Scientist: The target is a DUF2268 domain-containing protein from Gammaproteobacteria.

Target sequence: MLASFRSGSLRRHVVHEVHHCLRMAGPGYGWTLGEAMISEGLLGQFVRRVLGSEPELWERALAPEELLSSPVEFQLLEATYYDHSEWFFGTGTRPRWLGYTLGYQMVDAWLAKQGEVDAATWVNVPAQDILANATQEGLVTRP

Starting binder: MSKEAEHEQVVSLMDKFIAKNPDPVNKLISINARLQASTSKKEIKELMKQYREVRGILSVEIFKAAREDGYENLLAIFEAMFRVAPLLQKEANQ

Modelled complex:
């Protein structure tokens, strides 16, 4: 029972790490907050693509309607100096796991527009393409 | 190679990798659980440092496992996972 559950979780980690290694070797993790969110979102969505997994708790900490009702300002996503724990772990005024959940949803919205995405594109897609789509979809706002 | 044979190879690679690396795999699980529970900036910073270190070890071991199973590089594993995803998903849904 626990061993079977752990085996499924461990496979998700392996798939996650394969994508991470390839992305790091290609376009990189990214320097801005927005790029970091997209990198984390691509990792999570790749696990879903390969294993059919439900989002992790940190990838579904906020409902899509919550994200749409209080979209993050684009200017914040351009920051190269930001408090990682505040955006991803809730140590400040922002909801816990906001960065993981928003990243997951921005990638989801982009995938919905693409139809089929091949393996090379999943590794190499510029974060800018996904962020631009997220702005069009109302997940990110420009004042 | 058939889709079924490739699926078995991908599953074998993942399961052997996990079985061969019990200490770093268990540490990754523990670190993730502690990260999920923590609200301390200091603790999160230390856990993220540890997470990145363990992740580095596992990345090296994934490369080694791929080559031992005859894959030329990590991209070949990635493409194989993509090709056999429907079979992997069927297994997960059972």
């Amino acid at each position: 029972m626990l061993a079977s559950f752990r085996s499924g979780s461990l496979r998700r980690h392996v798939v996650h790490e394969v994508h991470h290694c390839l992305r790091m070797a290609g376009p990189g993790y990214g320097w801005t907050l927005g790029e970091a969110m997209i990198s984390e979102g691509l990792l999570g969505q790749f696990v879903r693509r390969v294993l059919g997994s439900e989002p992790e708790l940190w990838e579904r900490a906020l409902a899509p309607e919550e994200l749409l009702s209080s979209p993050v300002e684009f200017q914040l996503l351009e920051a190269t100096y930001y408090d990682h724990s505040e955006w991803f772990f809730g140590t400040g005024t922002r909801p816990r796991w906001l960065g993981y959940t928003l990243g997951y949803q921005m990638v989801d919205a982009w995938l919905a527009k693409q139809g089929e995405v091949d393996a090379a594109t999943w590794v190499n897609v510029p974060a800018q393409d996904i962020l631009a789509n997220a702005t069009q979809e109302g997940l990110v706002t420009r004042p | 190679m058939s889709k079924e044979a490739e699926h078995e190879q991908v599953v074998s690679l993942m399961d052997k990798f996990i079985a061969k690396n019990p200490d770093p795999v268990n540490k990754l699980i523990s670190i993730n659980a502690r990260l999920q529970a923590s609200t301390s900036k200091k603790e999160i910073k230390e856990l993220m440092k540890q997470y990145r270190e363990v992740r580095g070890i596992l990345s090296v071991e994934i490369f080694k496992a791929a080559r031992e199973d005859g894959y030329e590089n990590l991209l070949a594993i990635f493409e194989a996972m993509f090709r056999v995803a429907p079979l992997l998903q069927k297994e997960a849904n059972q």

All structures and outcomes here are computed predictions, not measurements.

The first trial makes p.Asn26Glu and p.Ser38Arg in the binder. Asn26, on helix 2, grazes target Arg6, while loop residue Ser38 has a backbone hydrogen bond to target Arg96. What happens?

Colleague: The pair is predicted to destabilize the complex, so the starting binder remains the parent, the design to beat. Glu26 forms a salt bridge with Arg6, but Arg38 only brushes Arg96. The lost hydrogen bond may outweigh the gain.

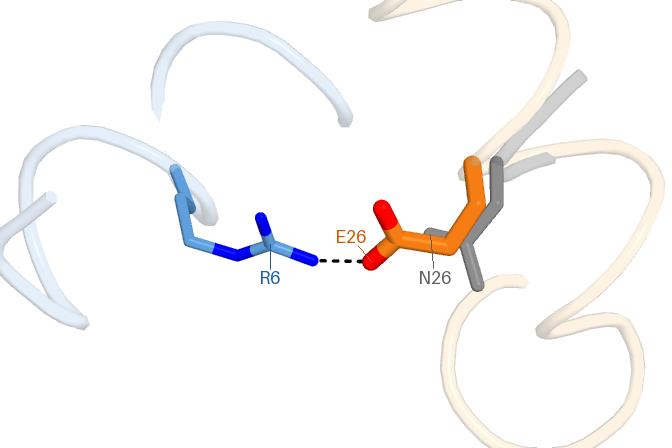
Binder p.Asn26Glu beside target Arg6, with the old side chain gray, the new one orange and the target blue. These views use one predicted model apiece and draw its polar contacts as dashes; the description keeps to bonds found in a majority of the models.

Scientist: What about p.Ile62Leu with p.Phe82Leu? Ile62, on helix 3, skims target Val14, Glu17 and Val18. Phe82, on helix 4, rests against target Phe46, Arg49, Asp118, Ala119 and Trp122.

Colleague: Together they are predicted to stabilize the complex, and both carry forward. Leu62 settles against Glu17 and Val18, while Leu82 keeps its neighbours except Asp118. Leucine's shape may fit better at 62, though neither substitution is tested alone.

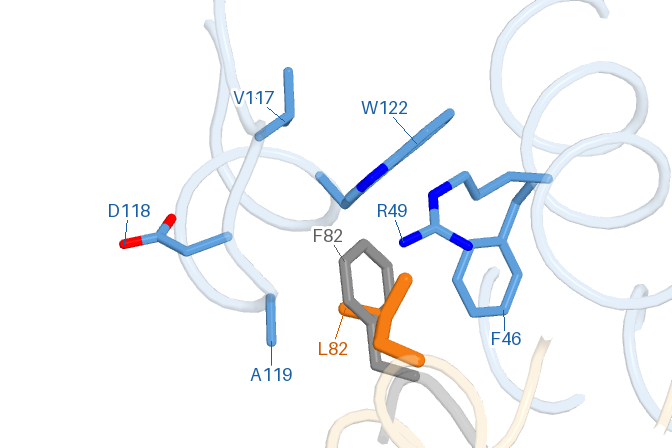
Binder p.Phe82Leu among target Phe46, Arg49, Asp118, Ala119 and Trp122.

Scientist: And p.Phe78Ala? This helix 4 ring contacts target Val18, His19, Leu22, Phe46, Ala119, Trp122 and Val123.

Colleague: The substitution is predicted to stabilize the complex and joins the parent. Ala78 hardly reaches the target, but binder Ile18 gains contact with target Arg11, and binder Leu82 with target Asp118. Perhaps the ring crowds this patch, and removing it lets the binder settle.

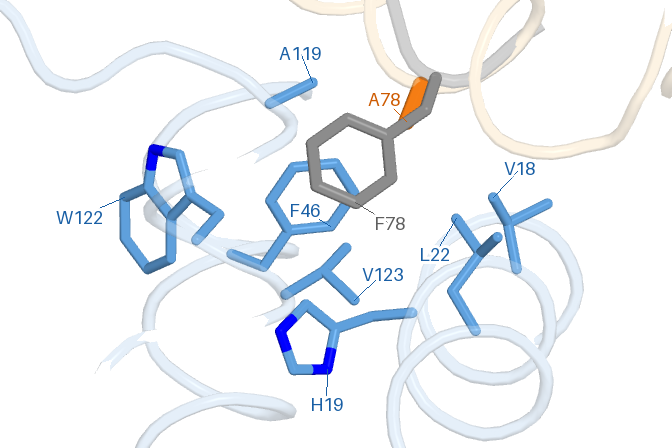
Binder p.Phe78Ala among target Val18, Leu22, Phe46, Ala119 and Trp122.

Scientist: On helix 1, Met14 and Ile18 both touch target Arg11 and Val14, and Ile18 also meets Leu10. How do p.Met14Phe and p.Ile18Met fare?

Colleague: They are predicted to destabilize the complex and are dropped. Both new side chains leave Arg11 and reach target Phe5, while binder Asp15 loses its salt bridge to Arg11. The rearranged contacts seem a poor exchange.

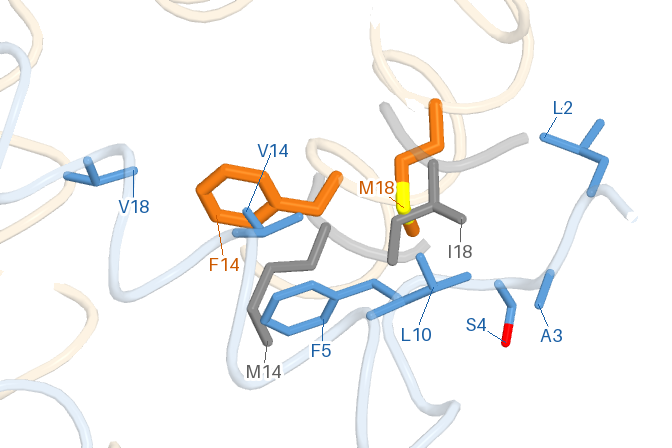
Binder p.Met14Phe and p.Ile18Met near target Phe5, Leu10, Val14 and Val18.

Scientist: Next come p.Ile29Ala and p.Lys41Tyr. Ile29, on helix 2, meets target Leu10. Lys41, on helix 3, forms salt bridges with target Asp83 and Glu86 and touches Thr91.

Colleague: The parent stays, as this trial is predicted to destabilize the complex. Ala29 merely grazes target His13, and Tyr41 lies against target Ser85. Neutral tyrosine cannot replace the salt bridges, and shortening residue 29 may also cost hydrophobic contact.

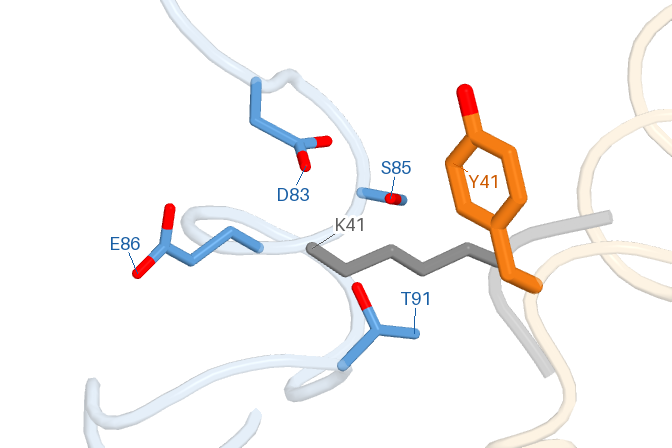
Binder p.Lys41Tyr near target Asp83, Ser85, Glu86 and Thr91.

Scientist: What of p.Leu35Tyr with p.Arg55Lys? Leu35, on helix 2, touches target Phe89 and has a backbone hydrogen bond to Arg96. Arg55, on helix 3, pairs with target Glu17 and hydrogen-bonds to His16 and His20.

Colleague: These are predicted to destabilize the complex, so neither is kept. Tyr35 adds a hydrogen bond to target Trp97, but binder Gln36 loses its own. Lys55 keeps Glu17 and His16 but releases His20, and binder Lys41 loses its bridge to target Glu86. Any of these losses could contribute.

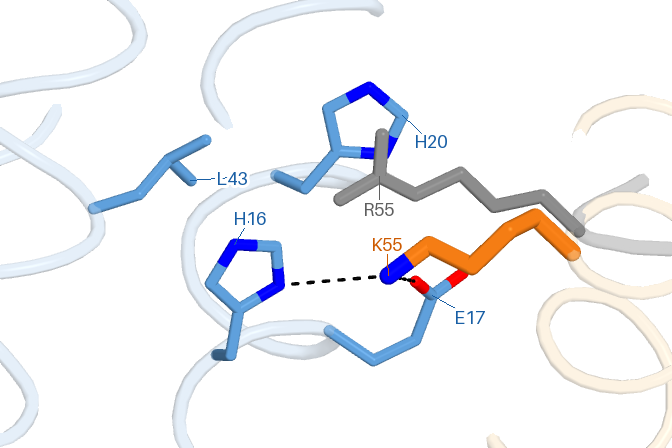
Binder p.Arg55Lys near target His16, Glu17 and His20.

Scientist: How about p.Ala78Val and p.Gln89Gly on helix 4? Ala78 skims target Val18, Leu22, Phe46 and Ala119. Gln89 hydrogen-bonds to the backbone of target Arg49 and touches Leu51 and Gly52.

Colleague: Predicted stability is about the same, and the parent stands. Val78 sits more snugly against Leu22, Phe46 and Ala119, while Gly89 nearly loses contact. A new hydrogen bond from binder Asn93 to the backbone of target Leu51 may help compensate.

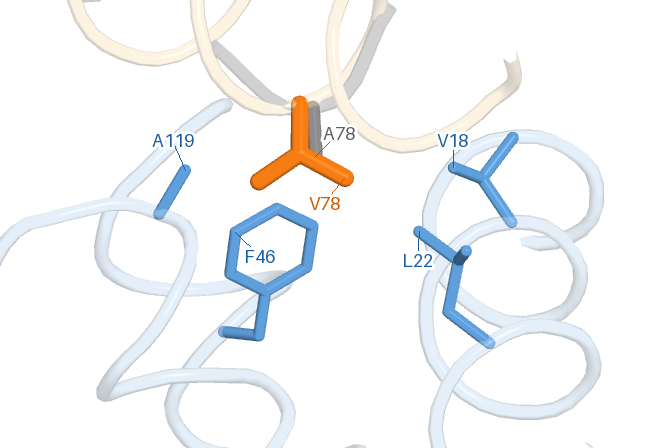
Binder p.Ala78Val among target Val18, Leu22, Phe46 and Ala119.

Scientist: And p.Leu28Lys with p.Ile77Leu? Leu28, on helix 2, brushes target His13 and Glu17, and Ile77, on helix 4, brushes target Val18.

Colleague: This combination is predicted to stabilize the complex and becomes the parent. Lys28 hydrogen-bonds to His13 and forms a salt bridge with Glu17, while binder Ser59 and Phe63 gain contact with target Cys21. Leu77 still scarcely reaches Val18. The charge pairing is the likelier explanation, but no variant isolates it.

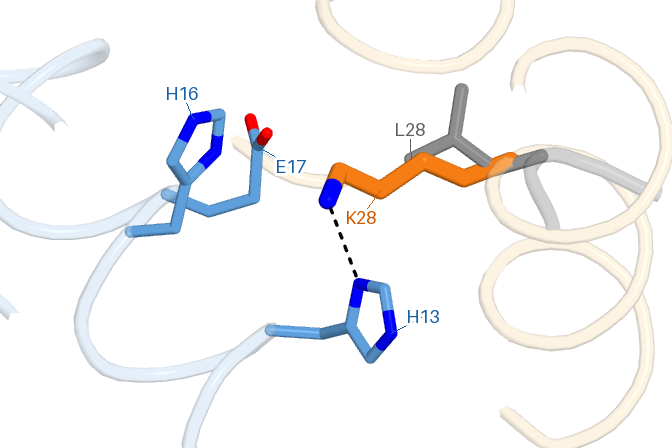
Binder p.Leu28Lys near target His13, His16 and Glu17.

Scientist: Leu88, on helix 4, leans on target Leu51. What does p.Leu88Phe do?

Colleague: It leaves predicted stability essentially unchanged and is not kept. Phe88 reaches target Val50 as well as Leu51, but binder Gln89 loses Leu51, so the ring may simply redistribute contact.

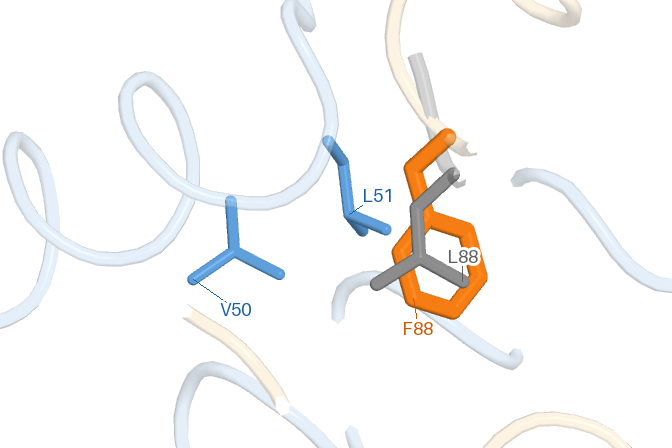
Binder p.Leu88Phe beside target Val50 and Leu51.

Scientist: What about p.Ala78Val alone, with Ala78 still skimming target Val18, Leu22, Phe46 and Ala119?

Colleague: The prediction is level with the parent, so alanine stays. Val78 meets Phe46 and Ala119, while binder Glu79 loses its hydrogen bond to Ala119. This site apparently accepts either small side chain.

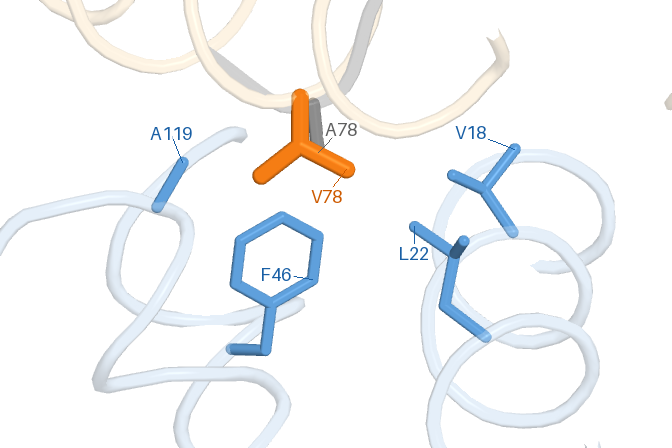
Binder p.Ala78Val with target Val18, Leu22, Phe46 and Ala119.

Scientist: The next trial pairs p.Val11Ala with p.Met81Ile. Val11, on helix 1, touches target Arg11, and Met81, on helix 4, spans target Val15, Val18 and Val50.

Colleague: Little change in stability is predicted, and the parent is retained. Ala11 only grazes Arg11, while Ile81 keeps Val18 and Val50. That remaining hydrophobic contact may be enough.

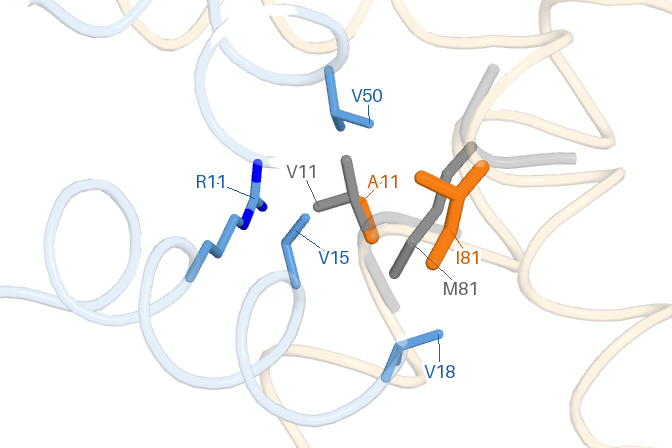
Binder p.Val11Ala and p.Met81Ile near target Arg11, Val15, Val18 and Val50.

Scientist: How do p.Arg55Glu and p.Phe63Leu fare on helix 3? Arg55 has its salt bridge to target Glu17 and hydrogen bond to His20, and Phe63 touches target Cys21.

Colleague: They are predicted neither to stabilize nor to destabilize the complex appreciably, and are left behind. Glu55 keeps the His20 bond but puts negative charge near Glu17, and Leu63 has no lasting contact. The contacts don't explain why this is tolerated.

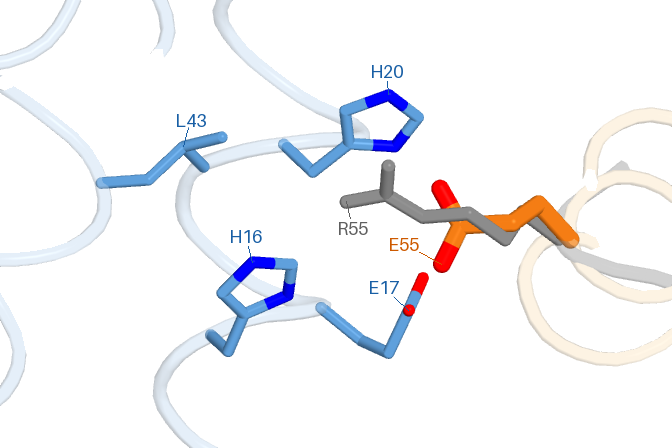
Binder p.Arg55Glu near target His16, Glu17 and His20.

Scientist: And p.Asp15Ser with p.Gln89Asn? Asp15, on helix 1, pairs with target Arg11, while Gln89 meets target Arg49, Leu51 and Gly52.

Colleague: The complex is predicted to be about as stable, so the parent remains. Ser15 loses the salt bridge, and Asn89 hydrogen-bonds to the backbone of Gly52 instead of Arg49. The bridge seems dispensable here.

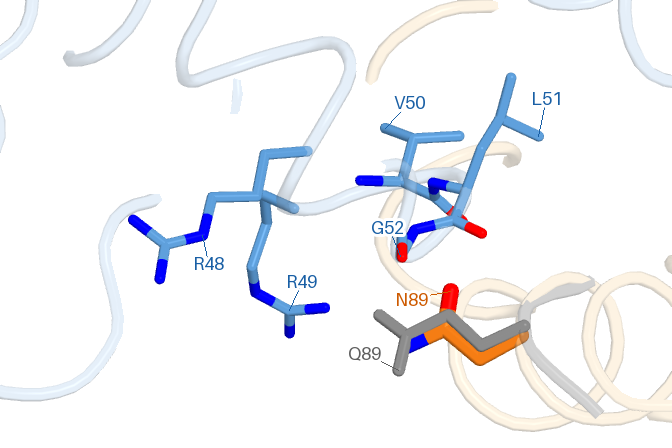
Binder p.Gln89Asn near target Arg49, Leu51 and Gly52.

Scientist: What about p.Glu79Val and p.Ala85Met on helix 4? Glu79 hydrogen-bonds to the backbone of target Ala119, close to the like-charged Asp118. Ala85 touches target Arg49 and Val50.

Colleague: Predicted stability hardly moves, and neither carries forward. Val79 sheds both the repulsion and the hydrogen bond, effects that may cancel. Met85 finds no new partners.

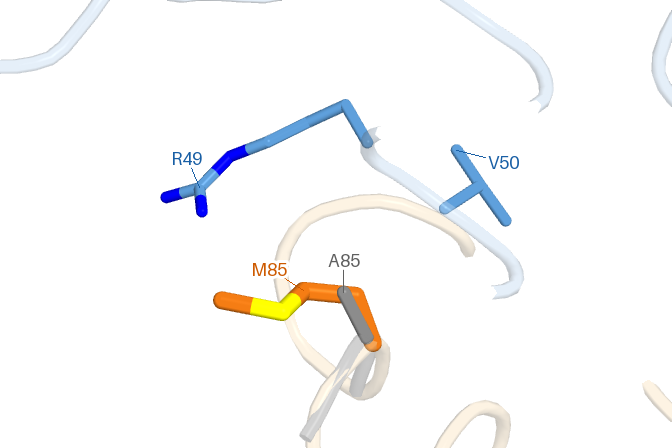
Binder p.Ala85Met beside target Arg49 and Val50.

Scientist: Then p.Ala37Trp with p.Leu62Lys? Ala37, on helix 2, grazes target Arg96, and Leu62 rests against target Glu17 and Val18.

Colleague: This pair is predicted to destabilize the complex greatly and is dropped. Trp37 still only brushes Arg96, Lys62 has no consistent partner, and contacts with target Arg11 and the Lys28 hydrogen bond to target His13 are lost. A charge beside hydrophobic Val18 plausibly shifts the binder, although tryptophan could contribute.

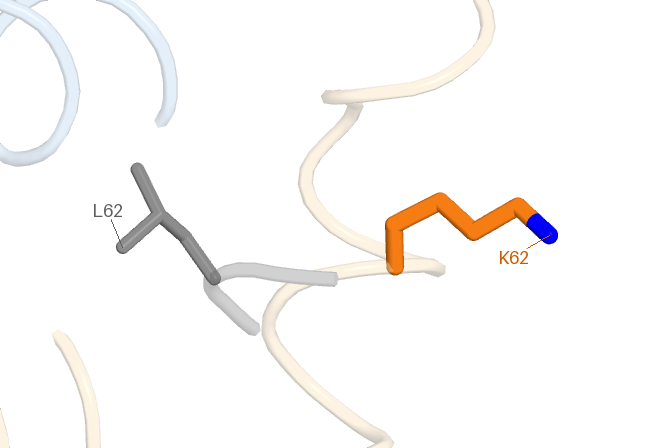
Binder p.Leu62Lys, with the old binder laid onto the new pose and no target residue close enough to draw.

Scientist: And p.Leu74Asp with p.Glu79Gln? Leu74, on helix 4, touches target Val18, Cys21 and Leu22, while Glu79 still bonds to target Ala119 near Asp118.

Colleague: No clear change in stability is predicted, so the parent stays. Asp74 keeps only Leu22, and Gln79 touches Ala119 without the hydrogen bond. Relief of the repulsion might offset the lost contacts.

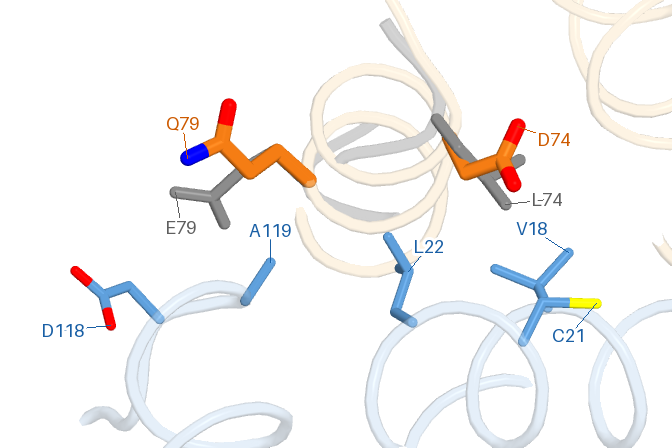
Binder p.Leu74Asp and p.Glu79Gln near target Val18, Cys21, Leu22, Asp118 and Ala119.

Scientist: Which design is best overall?

Colleague: The one carrying p.Leu28Lys, p.Ile62Leu, p.Ile77Leu, p.Phe78Ala and p.Phe82Leu, which together are predicted to stabilize the complex greatly relative to the start.

Its sequence: MSKEAEHEQVVSLMDKFIAKNPDPVNKKISINARLQASTSKKEIKELMKQYREVRGILSVELFKAAREDGYENLLALAEAMLRVAPLLQKEANQ

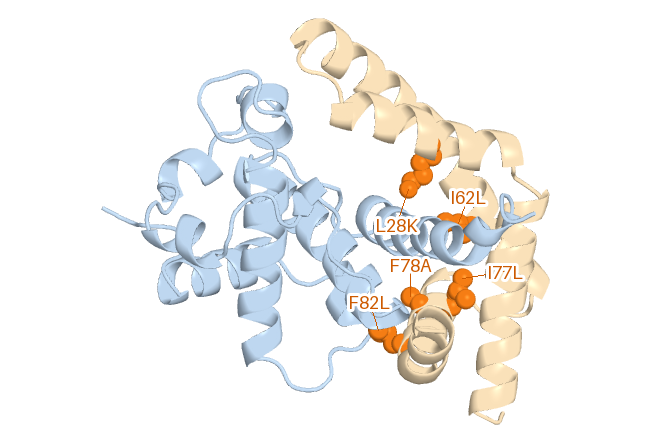
The final complex, target pale blue and binder pale orange, with side chains that differ from the start as orange spheres.

Scientist: So what does this target want from a binder?

Colleague: The predictions favor moderately sized hydrophobic side chains against target Val18, Phe46 and Trp122, with leucine at binder positions 62 and 82 and alanine or valine at 78. Removing the ring at 78 is the only gain traced to a single substitution. They also favor lysine at binder 28, facing target Glu17, and at 41, facing target Asp83 and Glu86, along with keeping binder Met14 and Ile18 against target Arg11 and Val14. These preferences rest on paired substitutions.

Binder positions 74, 79, 81, 85, 88 and 89 appear more forgiving. The predictions argue against phenylalanine at 78 and, less directly, against lysine at 62 or disturbing the hydrogen bonds from binder Gln36 and Ser38 to target Trp97 and Arg96.